Researcher: The binder covers a mostly helical face, edged by a strand, on a RelE/StbE family mRNA interferase toxin from Nitrososphaerota.

Target: MEKYRIQVARRFEKDFRTLDWEMKRRADSIIRRLEAEPFIGKPLRGELKGKRSLRIGNYRIIYVIDEKNRIITLLTIRPRRTAYR

Starting nanobody, numbered sequentially: QVQLQESGGGLVQAGGSLRLSCAASGNNFANAPMGWYRQAPGKEREFVAGIFYTITFYADSVKGRFTISRDNAKNTVYLQMNSLKPEDTAVYYCAAYDSSTELDYWGQGTQVTVSS

In silico complex, binder last:
Amino acid sequence: MEKYRIQVARRFEKDFRTLDWEMKRRADSIIRRLEAEPFIGKPLRGELKGKRSLRIGNYRIIYVIDEKNRIITLLTIRPRRTAYR
Amino acid sequence: QVQLQESGGGLVQAGGSLRLSCAASGNNFANAPMGWYRQAPGKEREFVAGIFYTITFYADSVKGRFTISRDNAKNTVYLQMNSLKPEDTAVYYCAAYDSSTELDYWGQGTQVTVSS
């Protein structure tokens, strides 16, 4: 089965540039895994319905899958938020 | 078995341009993190420019003057250096990260000398 192609949104580019080198390396490893296993991220609900989240340390990647064209679009990478009680 | 080979260095007058190439072999580095570092005599190696998928990023000292690009089919990354200054004089190293081995790979370096 062919790997999915990765597209990168402008917001993700800006977020990625702010990461330190270690986090950039970890992001690369996870993104390569997504190419082969696009559905490993947690499906999101509510306002983010249709998107998926994948954890990387204290950050998460938000992405969306186009199964028809076999494309993954990386939308943002941002810090995990503190949970409310 | 992974090898990175830089080329395109040389002597150039201030204000001039050079284009560096880094050809990778021994593994496929398509879309992988690749970049350029430099080391001037008596100084520590410093980051110059990097590319990851379509994302480019630069040290502040070279923004607007240097452009990194890549040809995935040729397994090659380029550094276009414009408006060169004497402080750009250094040995330029190509680097690539291979997530499958979790190792950084480095080339042997190419000398860039900018005369005033």

Modeller: Structures and outcomes here are computed, not measured. Each mutant is compared with the baseline, the best design so far.

Researcher: Take tyrosine in place of Ala32 and leucine in place of Pro33, in CDR1. Ala32 grazes the target's Asp28 and Arg32; Pro33 rests on Asp28. Does this outperform the start?

Modeller: By far, in prediction; it becomes the baseline. Tyr32 meets the target's Arg32, while Leu33 spans Trp21, Lys24, Arg25 and Asp28. Leucine's backbone NH, which proline lacks, may explain a new hydrogen bond to Asp28, but the credit is shared.

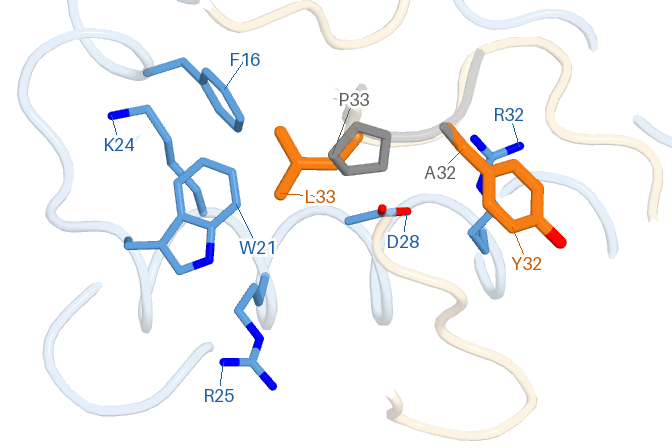
Substitutions at 32 and 33 (old gray, new orange) beside target Trp21, Lys24, Arg25, Asp28 and Arg32 (blue). In every panel, a dashed line is a polar contact in that particular model; the text goes by what most predictions agree on, which may be fewer bonds.

Researcher: Suppose we put glutamate in place of that Tyr32 and serine in place of Met34, which lacks steady contact. An upgrade?

Modeller: A predicted upgrade, and both are kept. Glu32 forms a salt bridge with the target's Arg32, despite like-charged Asp28 nearby. Ser34 stays off the interface, and neither effect is isolated.

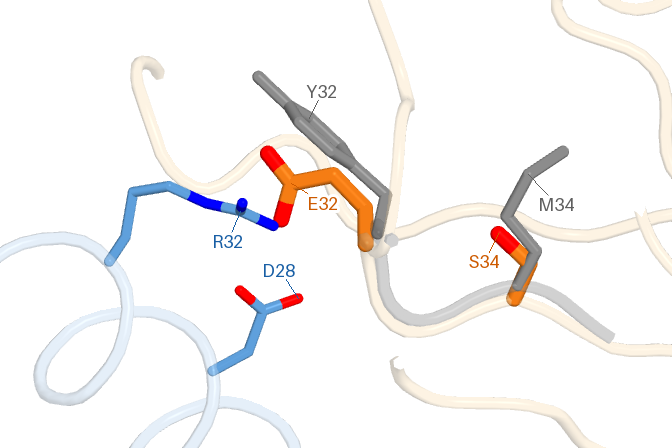
Glu32 and Ser34, with target Asp28 and Arg32.

Researcher: CDR2's Tyr53 touches the target's Ile6 and Ile31 and hydrogen-bonds to Glu35; CDR3's Asp104 pairs with Arg25. Is threonine in place of Tyr53, with tryptophan in place of Asp104, a gain or a loss?

Modeller: Seemingly a large loss. Trp104 lies against Trp21 and Arg25, but the salt bridge goes, and threonine looks too short for Glu35.

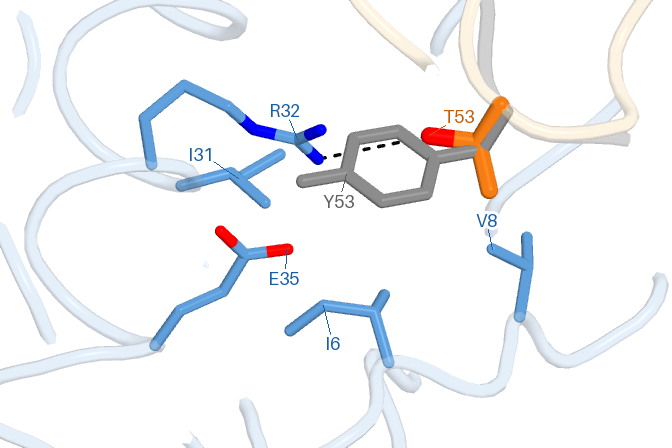
Thr53 with target Ile6, Ile31 and Glu35.

Researcher: Does glutamine in place of Leu33, with phenylalanine in place of Tyr53, beat the baseline? Leu33 now also reaches the target's Phe16.

Modeller: It is predicted to underperform badly. Gln33 packs only against Lys24, and Phe53 has no hydroxyl for Glu35. Either could be responsible.

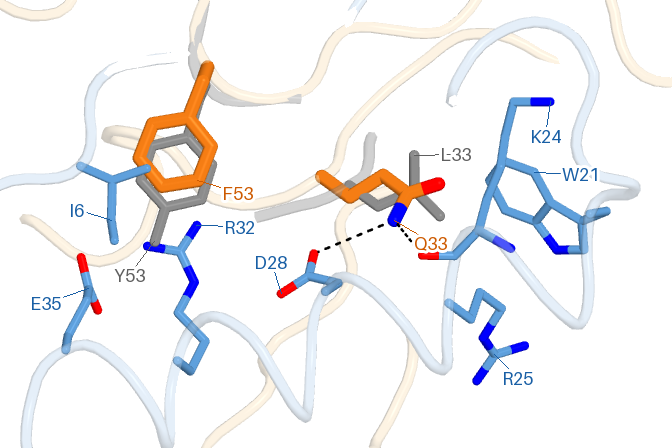
Gln33 and Phe53 with target Lys24, Asp28 and Glu35.

Researcher: Suppose we try leucine in place of noncontacting Phe29 and glycine in place of salt-bridging Glu32. An upgrade?

Modeller: More of a wash, computationally. Both merely brush the target, so the bridge appears dispensable.

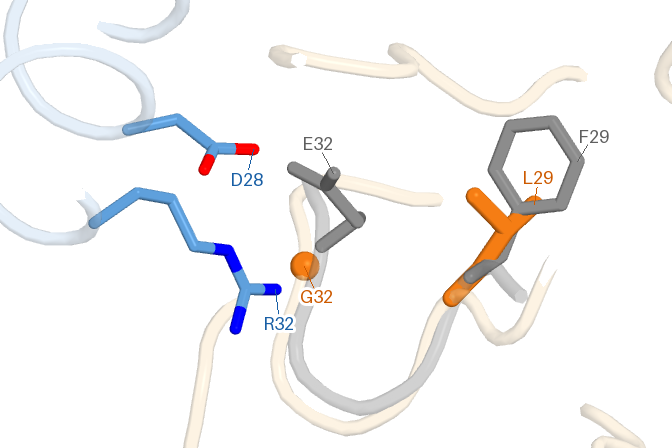
Leu29 and Gly32, with target Asp28 and Arg32.

Researcher: Gain or loss for arginine in place of Glu32 and asparagine in place of Tyr53, giving up their bonds to the target's Arg32 and Glu35?

Modeller: Seemingly neither. Asn53 only skims Ile6, but the binder's new arginine pairs with Asp28 and Glu35, perhaps compensating.

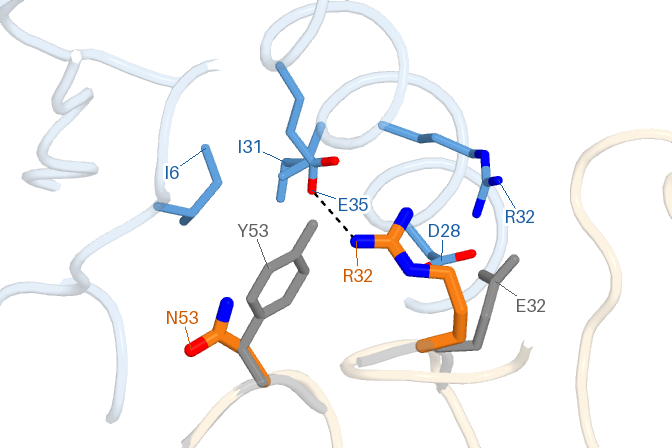
Binder Arg32 and Asn53 with target Ile6, Asp28 and Glu35.

Researcher: Thr54 grazes the target's Val8 and Glu13; Tyr97 lies on Arg25 and Asp28 and hydrogen-bonds to Ser29. Does phenylalanine in place of Thr54, with arginine in place of Tyr97, outperform the baseline?

Modeller: It underperforms in prediction. Phe54 finds no steady partner. Arg97 pairs with Asp28 but approaches like-charged Arg25, and the binder's Leu33 loses its backbone bond.

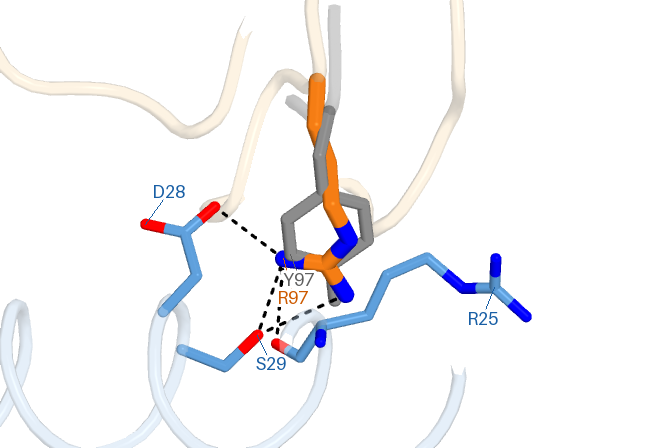
Arg97 with target Arg25, Asp28 and Ser29.

Researcher: Suppose arginine in place of Tyr97 comes instead with glutamate in place of Asp104, the partner of the target's Arg25. An upgrade?

Modeller: A predicted wash. Glu104 keeps the bridge and Arg97 behaves as before, hinting that Phe54 contributed to the previous loss.

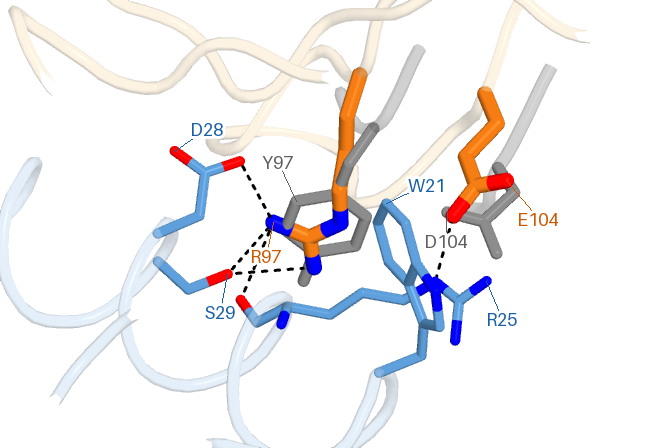
Arg97 and Glu104 with target Arg25, Asp28 and Ser29.

Researcher: Phe57 covers the target's Phe16, Arg17 and Lys24. Gain or loss for lysine in place of both Phe57 and Tyr97?

Modeller: Seemingly a heavy loss, with no reliable placement of the binder. Trading aromatic rings for positive charges probably suits this partly basic surface poorly.

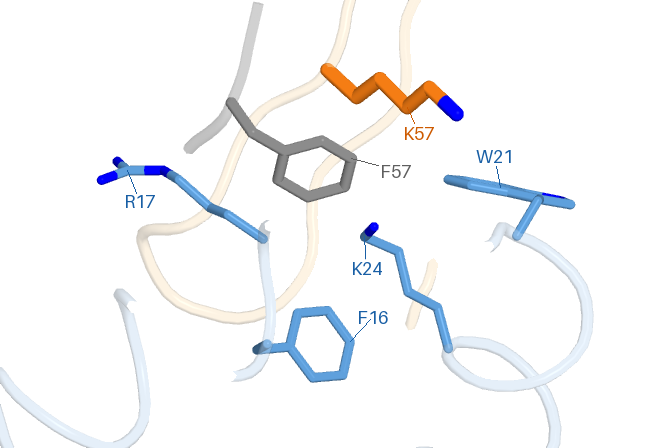
The lysine substitution at 57, with target Phe16, Arg17 and Lys24.

Researcher: Does arginine in place of Tyr53, beside the target's Glu35, with lysine in place of noncontacting Leu103, beat the baseline?

Modeller: It does in prediction, and both carry forward. Arg53 still touches Ile6 and forms a salt bridge with Glu35, plausibly outweighing repulsion from the target's Arg32. Lys103 makes no steady contact, though an indirect effect is possible.

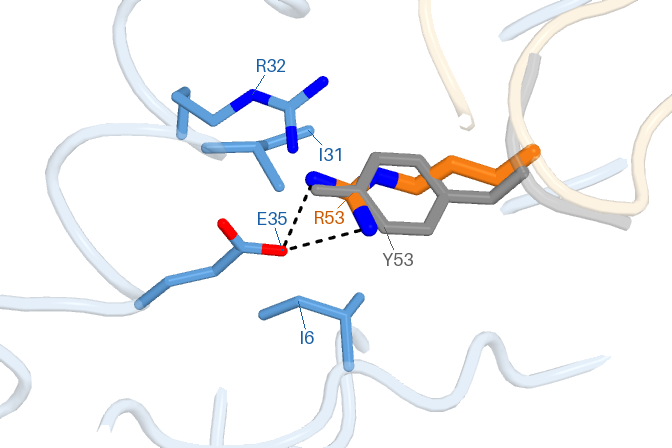
Arg53 with target Ile6, Arg32 and Glu35.

Researcher: Ala30's backbone bonds to the target's Arg32, and Thr54 skims Val8. Suppose we put proline in place of both. An upgrade?

Modeller: A steep predicted downgrade. Pro54 settles against Val8, but the backbone bonds from binder positions 30 and 33 vanish. Proline's rigidity may distort the loops.

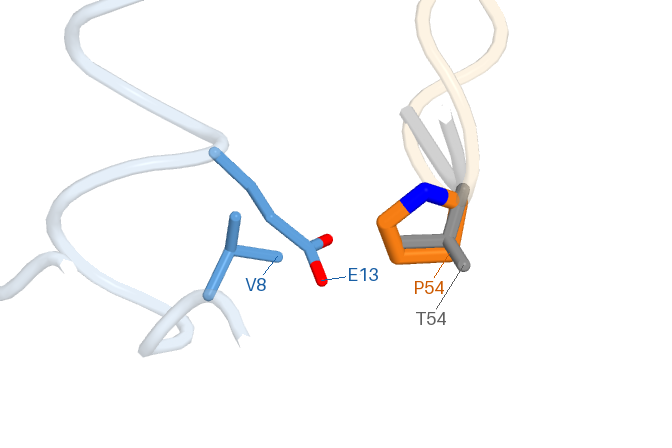
Pro54 with target Val8 and Glu13.

Researcher: Ile55 nestles among the target's Val8, Phe12, Glu13, Phe16 and Arg17. Gain or loss for arginine in place of Ile55, with glutamate in place of Asp104, still paired with Arg25?

Modeller: Seemingly a large loss, leaving the docking uncertain. Glu104 was tolerated earlier, so suspicion falls on putting a charge into a largely hydrophobic pocket.

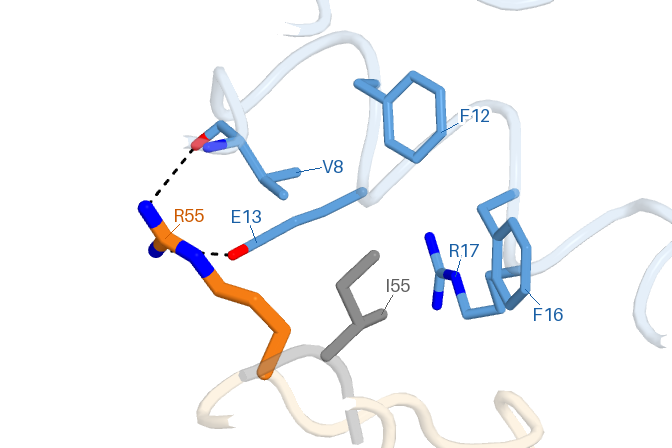
The arginine substitution at 55, with target Val8, Phe12 and Phe16.

Researcher: Does leucine in place of Ile55, with lysine in place of Asn31, which brushes the target's Arg32, outperform the baseline?

Modeller: It falls far short in prediction. Lys31 pairs with Glu35, but the binder's Ala30 loses its bond, and Leu55 retains only Glu13 and Phe16. Isoleucine's branching may fit better.

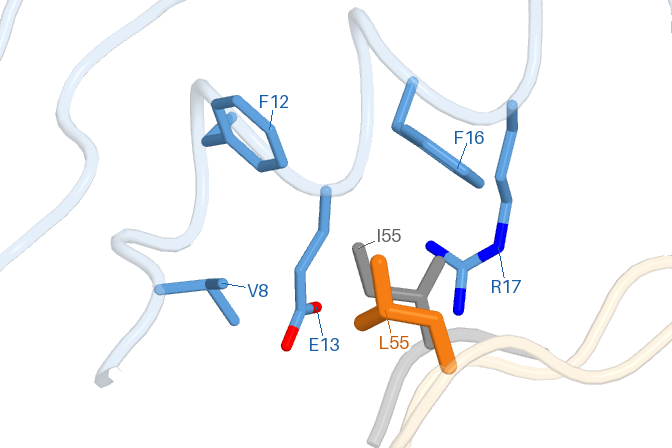
Leu55 with target Val8, Phe12, Glu13 and Phe16.

Researcher: Suppose we use aspartate in place of Ile55 and leucine in place of Ser99, which touches the target's Ser29. An upgrade?

Modeller: A severe predicted downgrade, without a dependable structure. Burying an acid near the target's Glu13 is probably costly, though Leu99 may contribute.

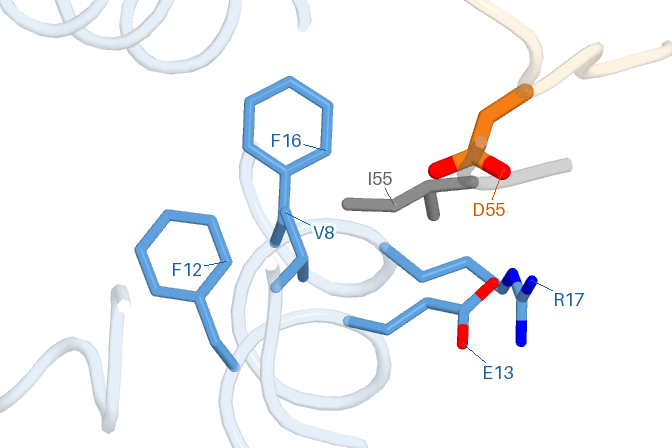
The aspartate substitution at 55, with target Phe12, Glu13 and Phe16.

Researcher: Gain or loss for tryptophan in place of pocket-filling Ile55 and asparagine in place of Tyr97, on the target's Arg25?

Modeller: Seemingly a large loss, again with uncertain placement. Tryptophan may be too bulky, and asparagine too small to replace a ring.

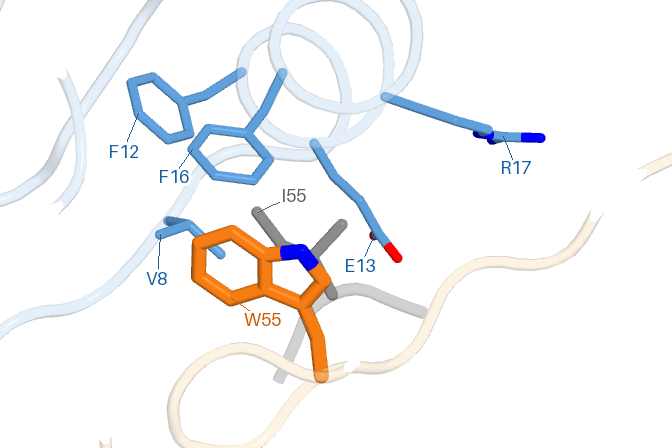
The tryptophan substitution at 55, with target Val8, Phe12 and Phe16.

Researcher: Does alanine in place of salt-bridging Glu32, with glycine in place of Glu102, which grazes the target's Ser29, beat the baseline?

Modeller: Predicted performance is on par. Ala32 makes only glancing contact and Gly102 nothing steady. Losing the bridge may be offset by relieving repulsion from the target's Asp28.

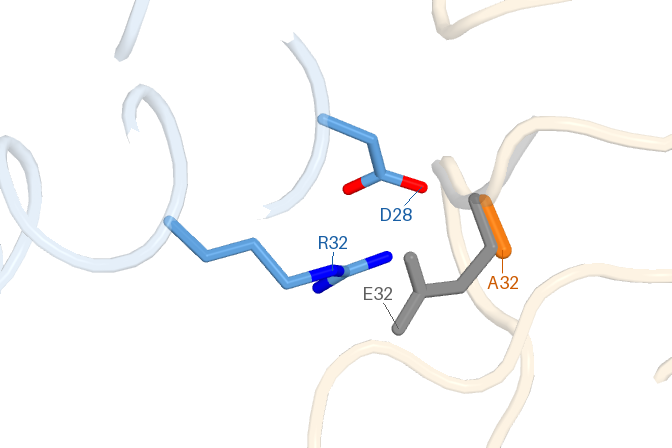
Ala32 with target Asp28 and Arg32.

Researcher: Phe52 lies against the target's Phe16, Asp28 and Ile31. Suppose we put threonine in place of Phe52 and lysine in place of Arg53, Glu35's partner. An upgrade?

Modeller: A big predicted downgrade, and the binder shifts. Lys53 keeps the bridge but nears the target's Lys3, while Thr52 misses Ile31, probably loosening the hydrophobic core.

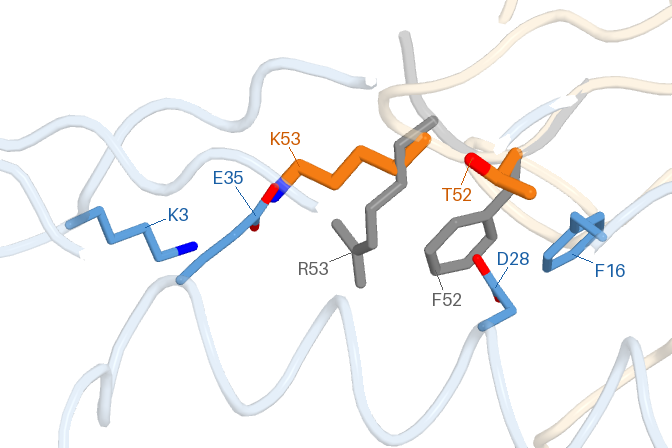
Thr52 and Lys53 with target Lys3, Phe16, Asp28 and Glu35, the old binder overlaid on the new pose.

Researcher: Gain or loss for valine in place of that same Phe52, with aspartate in place of Glu102, near the target's Ser29?

Modeller: Seemingly a large loss, although Asp102 pairs with Arg25. Valine also misses Ile31, suggesting that position 52 needs size as well as hydrophobicity.

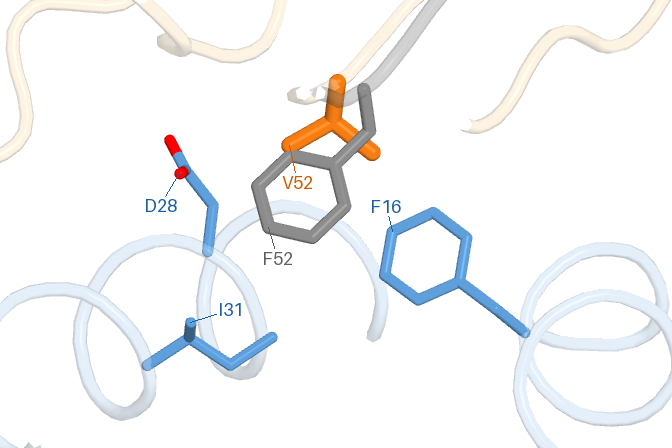
Val52 with target Phe16, Asp28 and Ile31.

Researcher: Which design is best overall, and what does this target want?

Modeller: The one with Glu32, Leu33, Ser34, Arg53 and Lys103, confidently modelled and predicted to bind far better than the start: QVQLQESGGGLVQAGGSLRLSCAASGNNFANELSGWYRQAPGKEREFVAGIFRTITFYADSVKGRFTISRDNAKNTVYLQMNSLKPEDTAVYYCAAYDSSTEKDYWGQGTQVTVSS

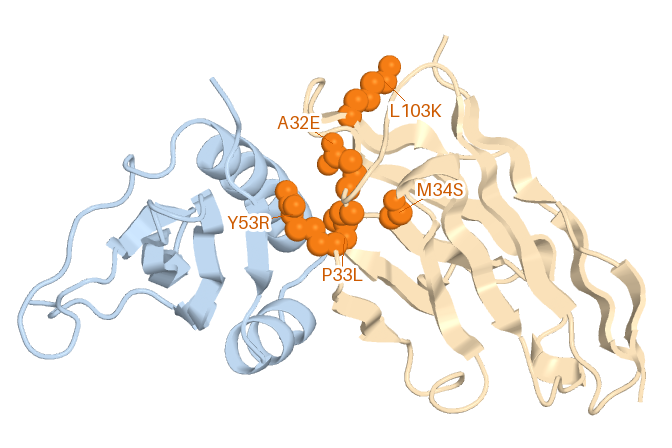
The final complex, target pale blue and binder pale orange, with changed side chains as orange spheres.

The substitutions came in pairs, so individual roles are inferences. The predictions favor a hydrophobic core around the target's Phe16: isoleucine at binder position 55, phenylalanine at 52 and 57, and leucine at 33, reaching toward Trp21. At the rim, they favor arginine at 53 for the target's Glu35, an acid at 104 for Arg25, and tyrosine at 97, where arginine can be tolerated. Binder position 32 is permissive. They disfavor charge or altered shape at 55, small residues at 52, lysines together at 57 and 97, and prolines together at 30 and 54.